Mutations in a minibinder against a mycobacterial RNA pseudouridylate synthase

The binder covers a surface of RNA pseudouridylate synthase from Mycobacteriaceae that consists mostly of loops, bearing both nonpolar and charged side chains. All structures and effects reported here come from computation, and none from experiment.

Target sequence: MKPAPLRVRDALGPARVRLHGGPVLAELSERFGAAARAKVLAGEVVDAAGAIVDTATVAEPGSHVYLYRDLPEEVPVPFEMPVLHQDEDIVVADKPHFLATMPRGRHVAQTALVRLRCELGLPELSPAHRLDRLTAGVLLFTTRRELRGRYQTLFARGAVRKDLPGPGRGRC

Starting binder sequence: LEERYSVQLVYIDENGKKTPNGEPEKNLSREEIELIARSAGVKEVDFDKKVIELPPPKPKMKGIKRIILELTKIKQ

Backbone model:
């Protein structure tokens, strides 16, 4: 996967928007409203090469632009998520019920990923697998991007159920 | 067959206004709900009440007075 032209900021990566083509300001304003328009006017939207999108920019169909979305207001999830293990390669945490693994919809800052990235200062932290929001259990994260595929392949093939230590069986 | 429920985490403010935390989770058994309740420190669940009171929120949850799990039984 090719890295985005904007860095991870506030524990979140930039949004990638595929364009239909034509004047970018008009398209973003129509699809996403005044907030997106304001970001174009402020020089906060970039193309795939990292060049700033301005009011005169015209895009080819199917091209992409990148911007940081404003964080939604969230009510805190009232459960702690202890870190069970941390080393240079991985973090293991005990995800509580009702905390999503990663951003989805209006659950952004109140997710296991974002909480850990912020608490540990690890902006490239990535989950090796996911648990449903309601499910509690052990989550494994990798600290570096190059490790992500190794651990995700392991969990995708079902090896997680064997020899996984601790009380967490994300069940109910 | 076994009874199944939809479960939703709901915040209640000082005026009694309910705010759900996301979409309901569906198709849970009584056993699964009892495990969730126990992990939150609730020892007994009365399924006829259709509400599980969770421990009070920490003081940092401004405006939120109560936290509950709302249960909706799924028709067989």
């Amino acid at each position: 996967m090719k890295p985005a032209p904007l860095r991870v900021r506030d524990a979140l990566g930039p949004a990638r928007v595929r364009l239909h083509g034509g004047p970018v300001l008009a398209e973003l304003s129509e699809r996403f409203g005044a907030a997106a328009r304001a970001k174009v006017l402020a020089g906060e939207v970039v193309d795939a090469a990292g060049a700033i999108v301005d009011t005169a920019t015209v895009a080819e169909p199917g091209s992409h632009v990148y911007l940081y979305r404003d964080l939604p207001e969230e009510v805190p999830v009232p459960f702690e998520m202890p870190v069970l293990h941390q080393d240079e390669d991985i973090v293991v945490a005990d995800k509580p019920h009702f905390l999503a693994t990663m951003p989805r919809g209006r659950h952004v800052a109140q997710t296991a990923l974002v909480r850990l990235r912020c608490e540990l200062g690890l902006p490239e932290l990535s989950p090796a697998h996911r648990l449903d929001r309601l499910t509690a259990g052990v989550l494994l994260f990798t600290t570096r991007r190059e490790l992500r595929g190794r651990y995700q392949t392991l969990f995708a093939r079902g090896a997680v159920r064997k020899d996984l230590p601790g009380p967490g069986r994300g069940r109910c | 067959l076994e009874e199944r429920y939809s479960v939703q985490l709901v915040y209640i403010d000082e005026n009694g206004k309910k705010t759900p935390n996301g979409e309901p989770e569906k198709n849970l058994s009584r056993e699964e709900i009892e495990l969730i309740a126990r992990s939150a420190g609730v020892k007994e669940v009365d399924f006829d009440k259709k509400v599980i009171e969770l421990p009070p929120p920490k003081p940092k949850m401004k405006g939120i007075k109560r936290i509950i799990l709302e249960l909706t039984k799924i028709k067989q």

Each trial mutates the best binder so far, called the template, and is compared with it.

Trial 1. p.Asn21Val alters a loop of the starting binder, which has no reliable pose from which to read contacts. Predicted binding under this mutation is improved, and the variant becomes the template. Val21 rests on target Val75 and Val77, and its backbone hydrogen-bonds to target Arg133. A nonpolar side chain probably suits the two valines better than an amide does.

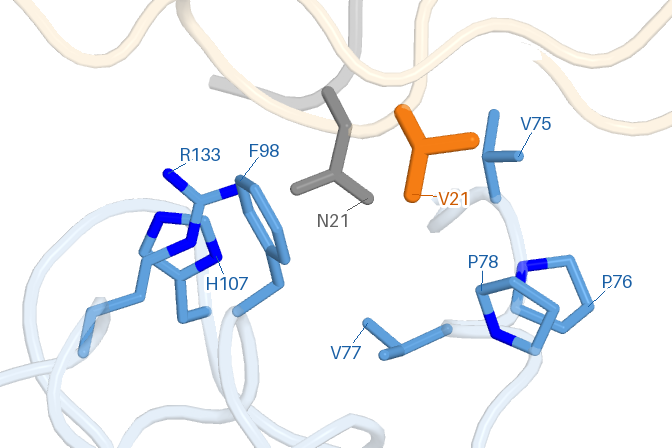
p.Asn21Val near target Val75, Val77 and Arg133, with the old side chain gray, the new one orange and target residues blue. The close-ups each come from a single predicted structure, whose polar contacts are dashed; the text follows the consensus of the predictions, so the two can differ.

Trial 2. p.Gly22Gln replaces a loop glycine that only grazes target His107 and Arg133. Predicted affinity rises above the template's, and the mutation is kept. Gln22 lies against both residues and hydrogen-bonds to Arg133 and the target Phe98 backbone. These additions apparently outweigh the loss of binder Val21's backbone bond to Arg133.

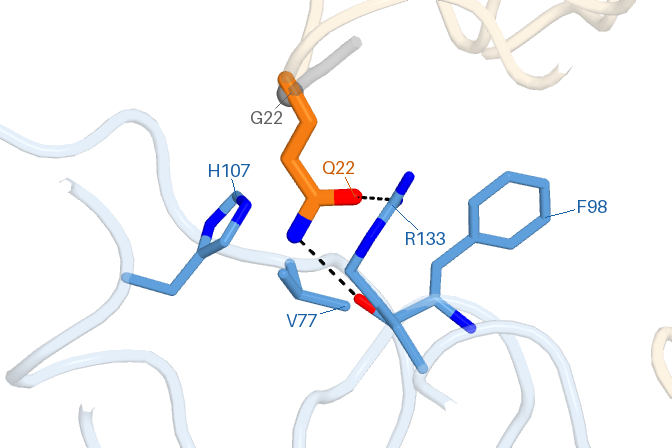
p.Gly22Gln with target Phe98, His107 and Arg133.

Trial 3. p.Leu28Tyr enlarges a third-strand residue that contacts target Leu134. The mutation is predicted to impair binding and is dropped. Tyr28 still meets Leu134, and binder Glu25 gains packing on target Arg133, but binder Leu9 and Leu54 leave target Phe79. The bulky ring may shift the binder off that hydrophobic contact.

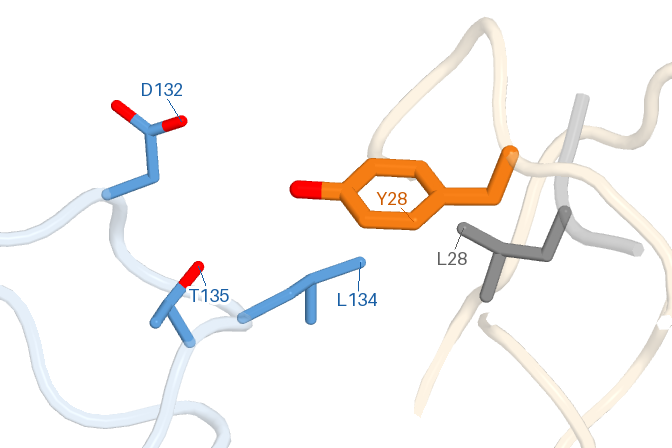
p.Leu28Tyr with target Asp132, Leu134 and Thr135.

Trial 4. p.Glu32Trp changes a first-helix residue with no consistent target contact. The computed effect on binding is neutral, so the template stands. Trp32 only brushes target Leu134 and Thr135, probably burying too little surface to matter.

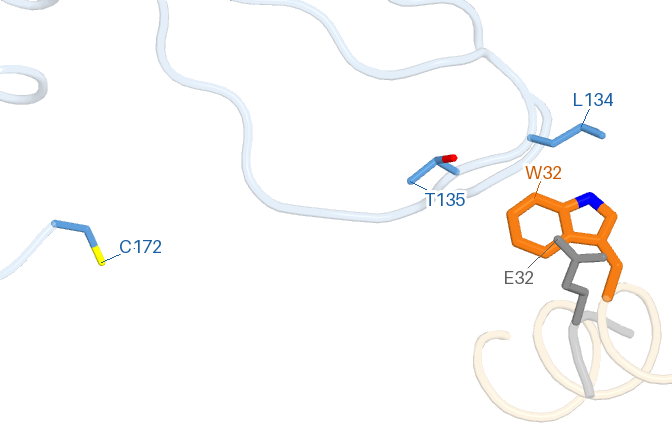
p.Glu32Trp with target Leu134, Thr135 and Cys172.

Trial 5. p.Ile36Gln replaces a residue of the same helix that sits against target His97 and Phe98. The variant is predicted to bind far more weakly than the template and is discarded. It has no dependable pose. A polar amide is probably a poor substitute for a hydrocarbon against these rings.

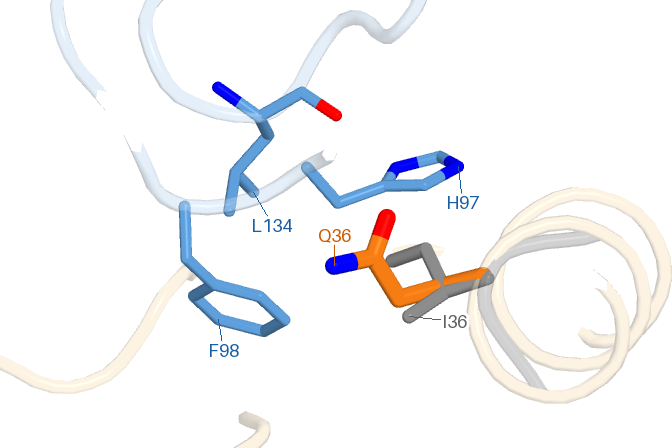
p.Ile36Gln laid onto the earlier design's pose, with target His97, Phe98 and Leu134.

Trial 6. p.Lys58Glu reverses the charge of a loop residue lying against target Glu80. Predicted binding is preserved, and the template is unchanged. Glu58 makes only marginal contact with Glu80. The lysine has no salt bridge to lose, which may explain the tolerance.

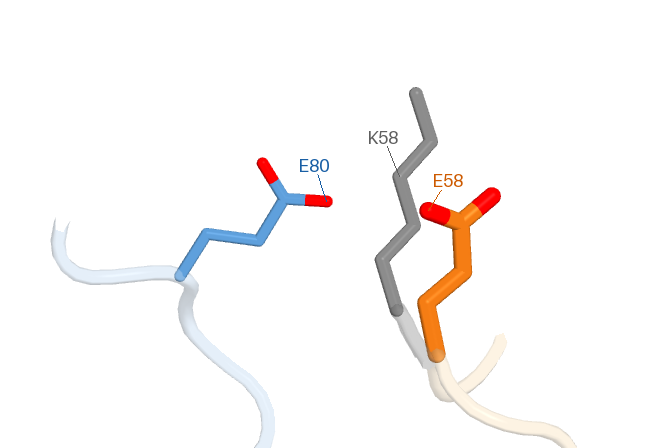
p.Lys58Glu beside target Glu80.

Trial 7. p.Val21Tyr puts a ring at the loop position that, in the template, touches target Val75. Predicted affinity sinks below the template's, so valine stays. Tyr21 contacts target Val77 instead, and binder Ser39 loses a hydrogen bond to target His97. The ring is probably too large to sit as valine does.

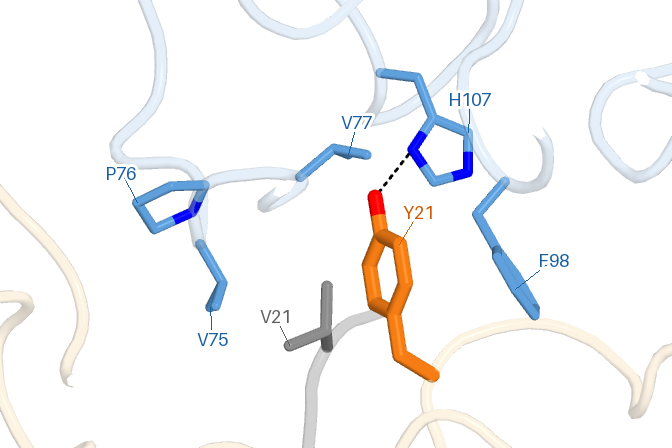
p.Val21Tyr with target Val75, Pro76 and Val77.

Trial 8. p.Arg30Lys/p.Ile36Val changes two first-helix residues: Arg30 has no stable target contact, while Ile36 meets target His97 and Phe98. The pair leaves predicted binding about the same and is not adopted. Lys30 stays clear of the target, while Val36 keeps both contacts and adds target Leu134. Binder Glu23 and Glu25 gain contacts with target Arg133, but binder Gln22 loses its bond to the Phe98 backbone. Compared with trial 5, this suggests that nonpolar character matters more than exact size at position 36.

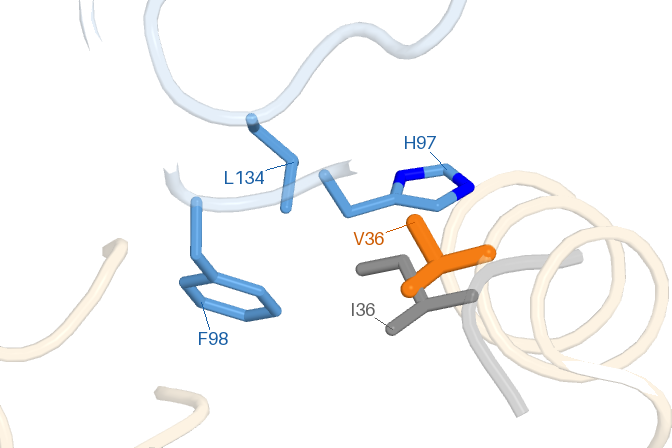
p.Ile36Val with target His97, Phe98 and Leu134.

Trial 9. p.Glu23Asp/p.Glu25Gln alters two acids. Loop residue Glu23 forms a salt bridge with target Arg106, and third-strand Glu25 forms one with target Arg133 while touching Leu134. The predicted effect is unfavorable, and both glutamates stay. Asp23 keeps its bridge, whereas Gln25 retains Leu134 but only hydrogen-bonds to Arg133. Binder Leu9 and Leu54 also lose target Phe79. The missing charge is a plausible cause, although neither mutation is tested alone.

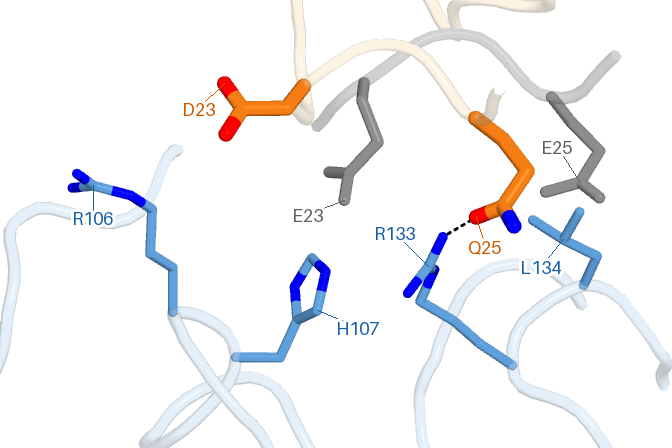
p.Glu23Asp/p.Glu25Gln with target Arg106, Arg133 and Leu134.

Trial 10. p.Gln22Glu charges the loop residue that lies against target His107 and Arg133 and hydrogen-bonds to Arg133 and the Phe98 backbone. Modelled binding is far weaker than the template's, and the variant is discarded. No reliable pose emerges. Glutamate cannot donate a hydrogen bond to a backbone carbonyl, but glycine here still yields a pose, so the likelier problem is a partly buried charge near binder Glu23 and Glu25.

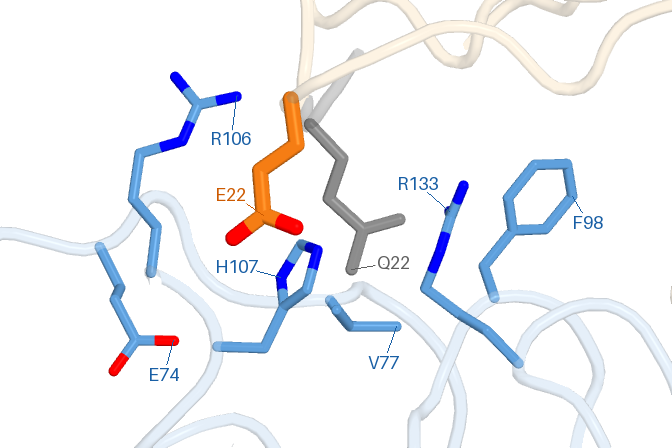
p.Gln22Glu laid onto the earlier design's pose, with target Phe98, His107 and Arg133.

Trial 11. p.Leu28Val shortens the strand residue that touches target Leu134. Predicted binding is improved, and this variant becomes the template. Val28 keeps the same partner, so the contacts do not explain the gain. Valine's preference for strands may help, as may its small size, given the result with tyrosine.

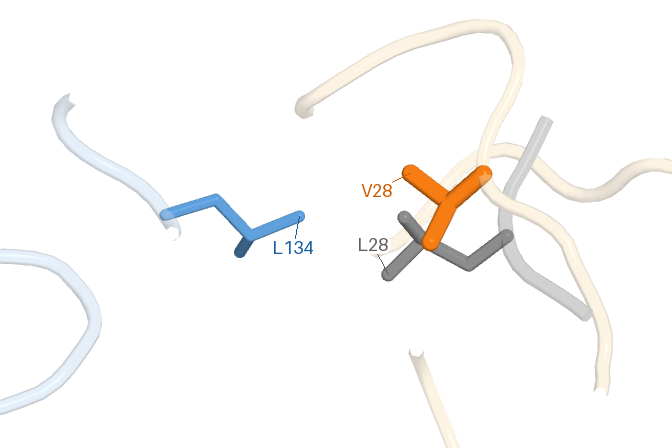
p.Leu28Val beside target Leu134.

Trial 12. p.Ala40His enlarges a first-helix residue that has no consistent target contact. Computed affinity rises above the template's, and the mutation is carried forward. His40 settles against target Phe79 and His97, probably filling space that alanine leaves empty. Binder Val7, Thr19 and Glu23 gain contacts with target Phe98, Val75 and Arg133, respectively, while binder Gln22 loses its bond to the Phe98 backbone.

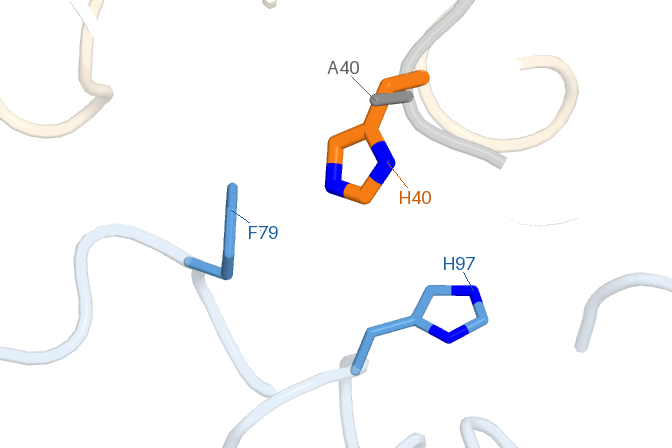
p.Ala40His with target Phe79 and His97.

Trial 13. p.Pro20Met/p.Val21Ile changes second-strand Pro20, which grazes target Val75, and loop residue Val21, which here contacts target Val75, Val77 and, through its backbone, Arg133. The pair is predicted to impair binding and is dropped. Met20 lies on target Val75 and Pro76, but Ile21 only skims Val75. Binder Gln22 trades target His107 for Val75 and Pro76, while binder Tyr11 and Thr19 lose packing on those two residues. The segment appears to sit differently, and either mutation could be responsible.

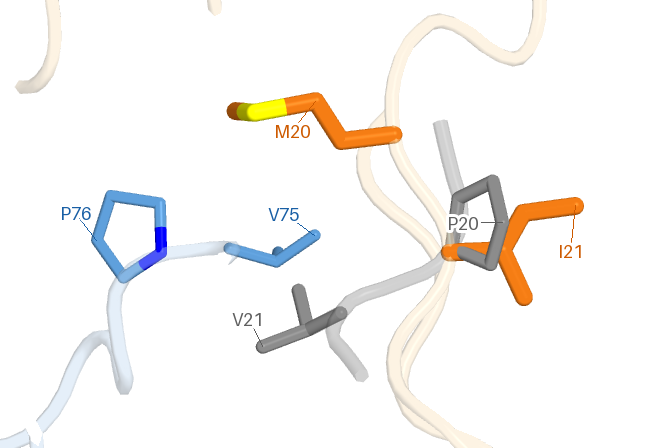
p.Pro20Met/p.Val21Ile with target Val75 and Pro76, the old binder laid onto the new pose.

Trial 14. p.Glu31Ser shortens a first-helix residue with no lasting target contact. The computed effect is neutral, and the template stands. Ser31 also makes no steady contact, suggesting that this position lies outside the interface.

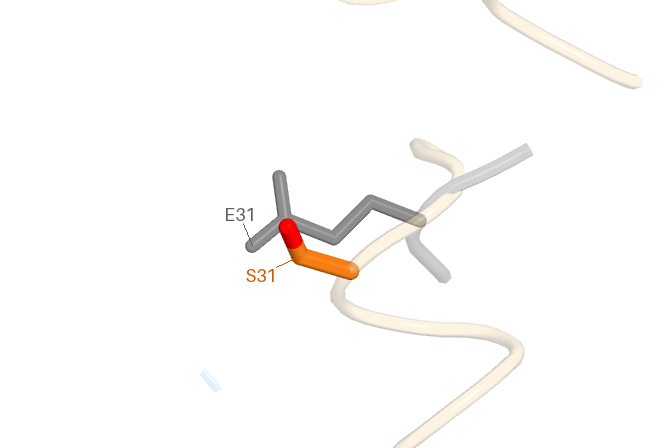
p.Glu31Ser, with no target residue close enough to be drawn.

Trial 15. p.Ile67Val trims a fifth-strand residue resting on target Pro78. Variant and template are predicted to bind about equally, so isoleucine stays. Val67 keeps the contact, and binder Pro57 also closes onto Pro78, perhaps compensating for the missing methyl group.

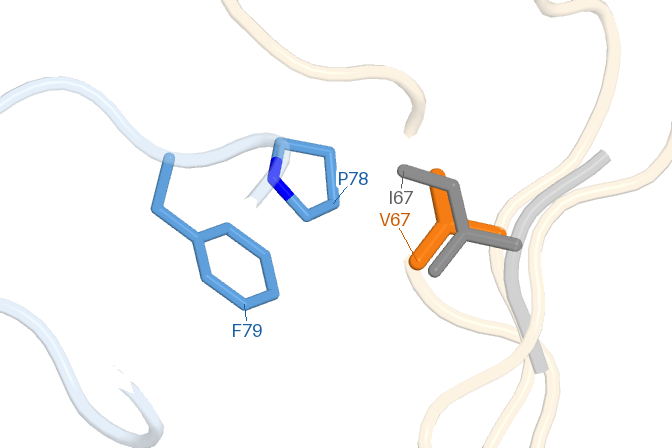
p.Ile67Val with target Pro78 and Phe79.

Trial 16. p.Leu54Phe/p.Pro57Val changes two loop residues: Leu54 contacts target Phe79, and Pro57 lightly touches target Pro78. Predicted binding is improved, and both mutations are kept. Phe54 and Val57 retain those respective contacts. Binder Lys60 gains packing on target Pro76 and Pro78, and binder Gln22 regains its bond to the target Phe98 backbone, while binder Val7, Glu23 and Ser39 lose contacts with target Phe98, Arg133 and His97. Aromatic packing on Phe79 or a repositioned loop could account for the gain; the trial does not separate the mutations.

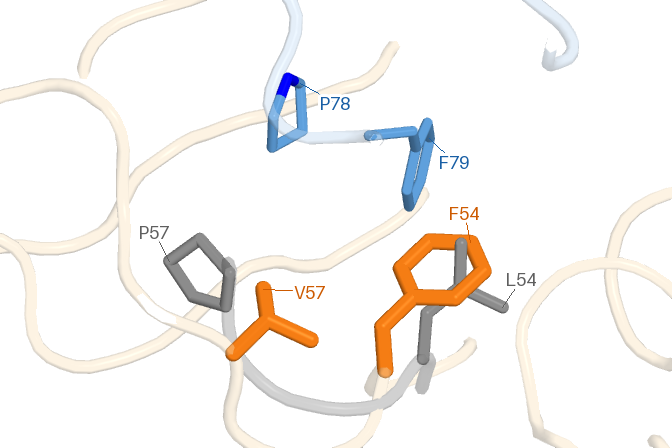
p.Leu54Phe/p.Pro57Val with target Pro78 and Phe79.

The best design carries p.Asn21Val/p.Gly22Gln/p.Leu28Val/p.Ala40His/p.Leu54Phe/p.Pro57Val. Its modelled interface is confident, and it is predicted to bind far better than the starting design.

Final binder sequence: LEERYSVQLVYIDENGKKTPVQEPEKNVSREEIELIARSHGVKEVDFDKKVIEFPPVKPKMKGIKRIILELTKIKQ

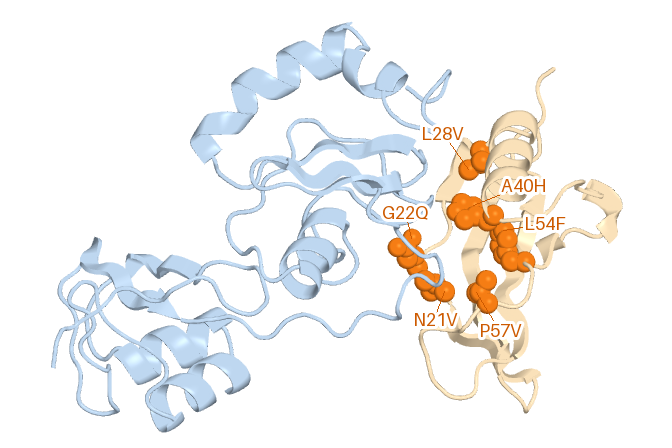
The final complex, with the target pale blue, the binder pale orange and side chains that differ from the start as orange spheres.

The predictions favor a binder that covers the target's Val75 to Phe79 stretch and its His97 and Phe98 rings with largely nonpolar side chains. Binder Leu9, Tyr11, Thr19, Met61, Ile67 and Leu69 supply much of this cover. The trials support valine at binder position 21, an aliphatic residue at 36, histidine at 40 and, as a pair, Phe54 with Val57. Compact Val28 is preferred near target Leu134.

Polar contacts complete the modelled interface. Binder Glu23 and Glu25 pair with target Arg106 and Arg133, binder Lys60 pairs with target Glu80 despite lying near target Arg115, and neutral binder Gln22 hydrogen-bonds to target Arg133 and the Phe98 backbone. The predictions most strongly disfavor glutamate at binder position 22 and glutamine at 36, followed by tyrosine at 21 or 28 and the paired changes at 20/21 and 23/25. The substitutions tried at 31, 32, 58 and 67 make little predicted difference.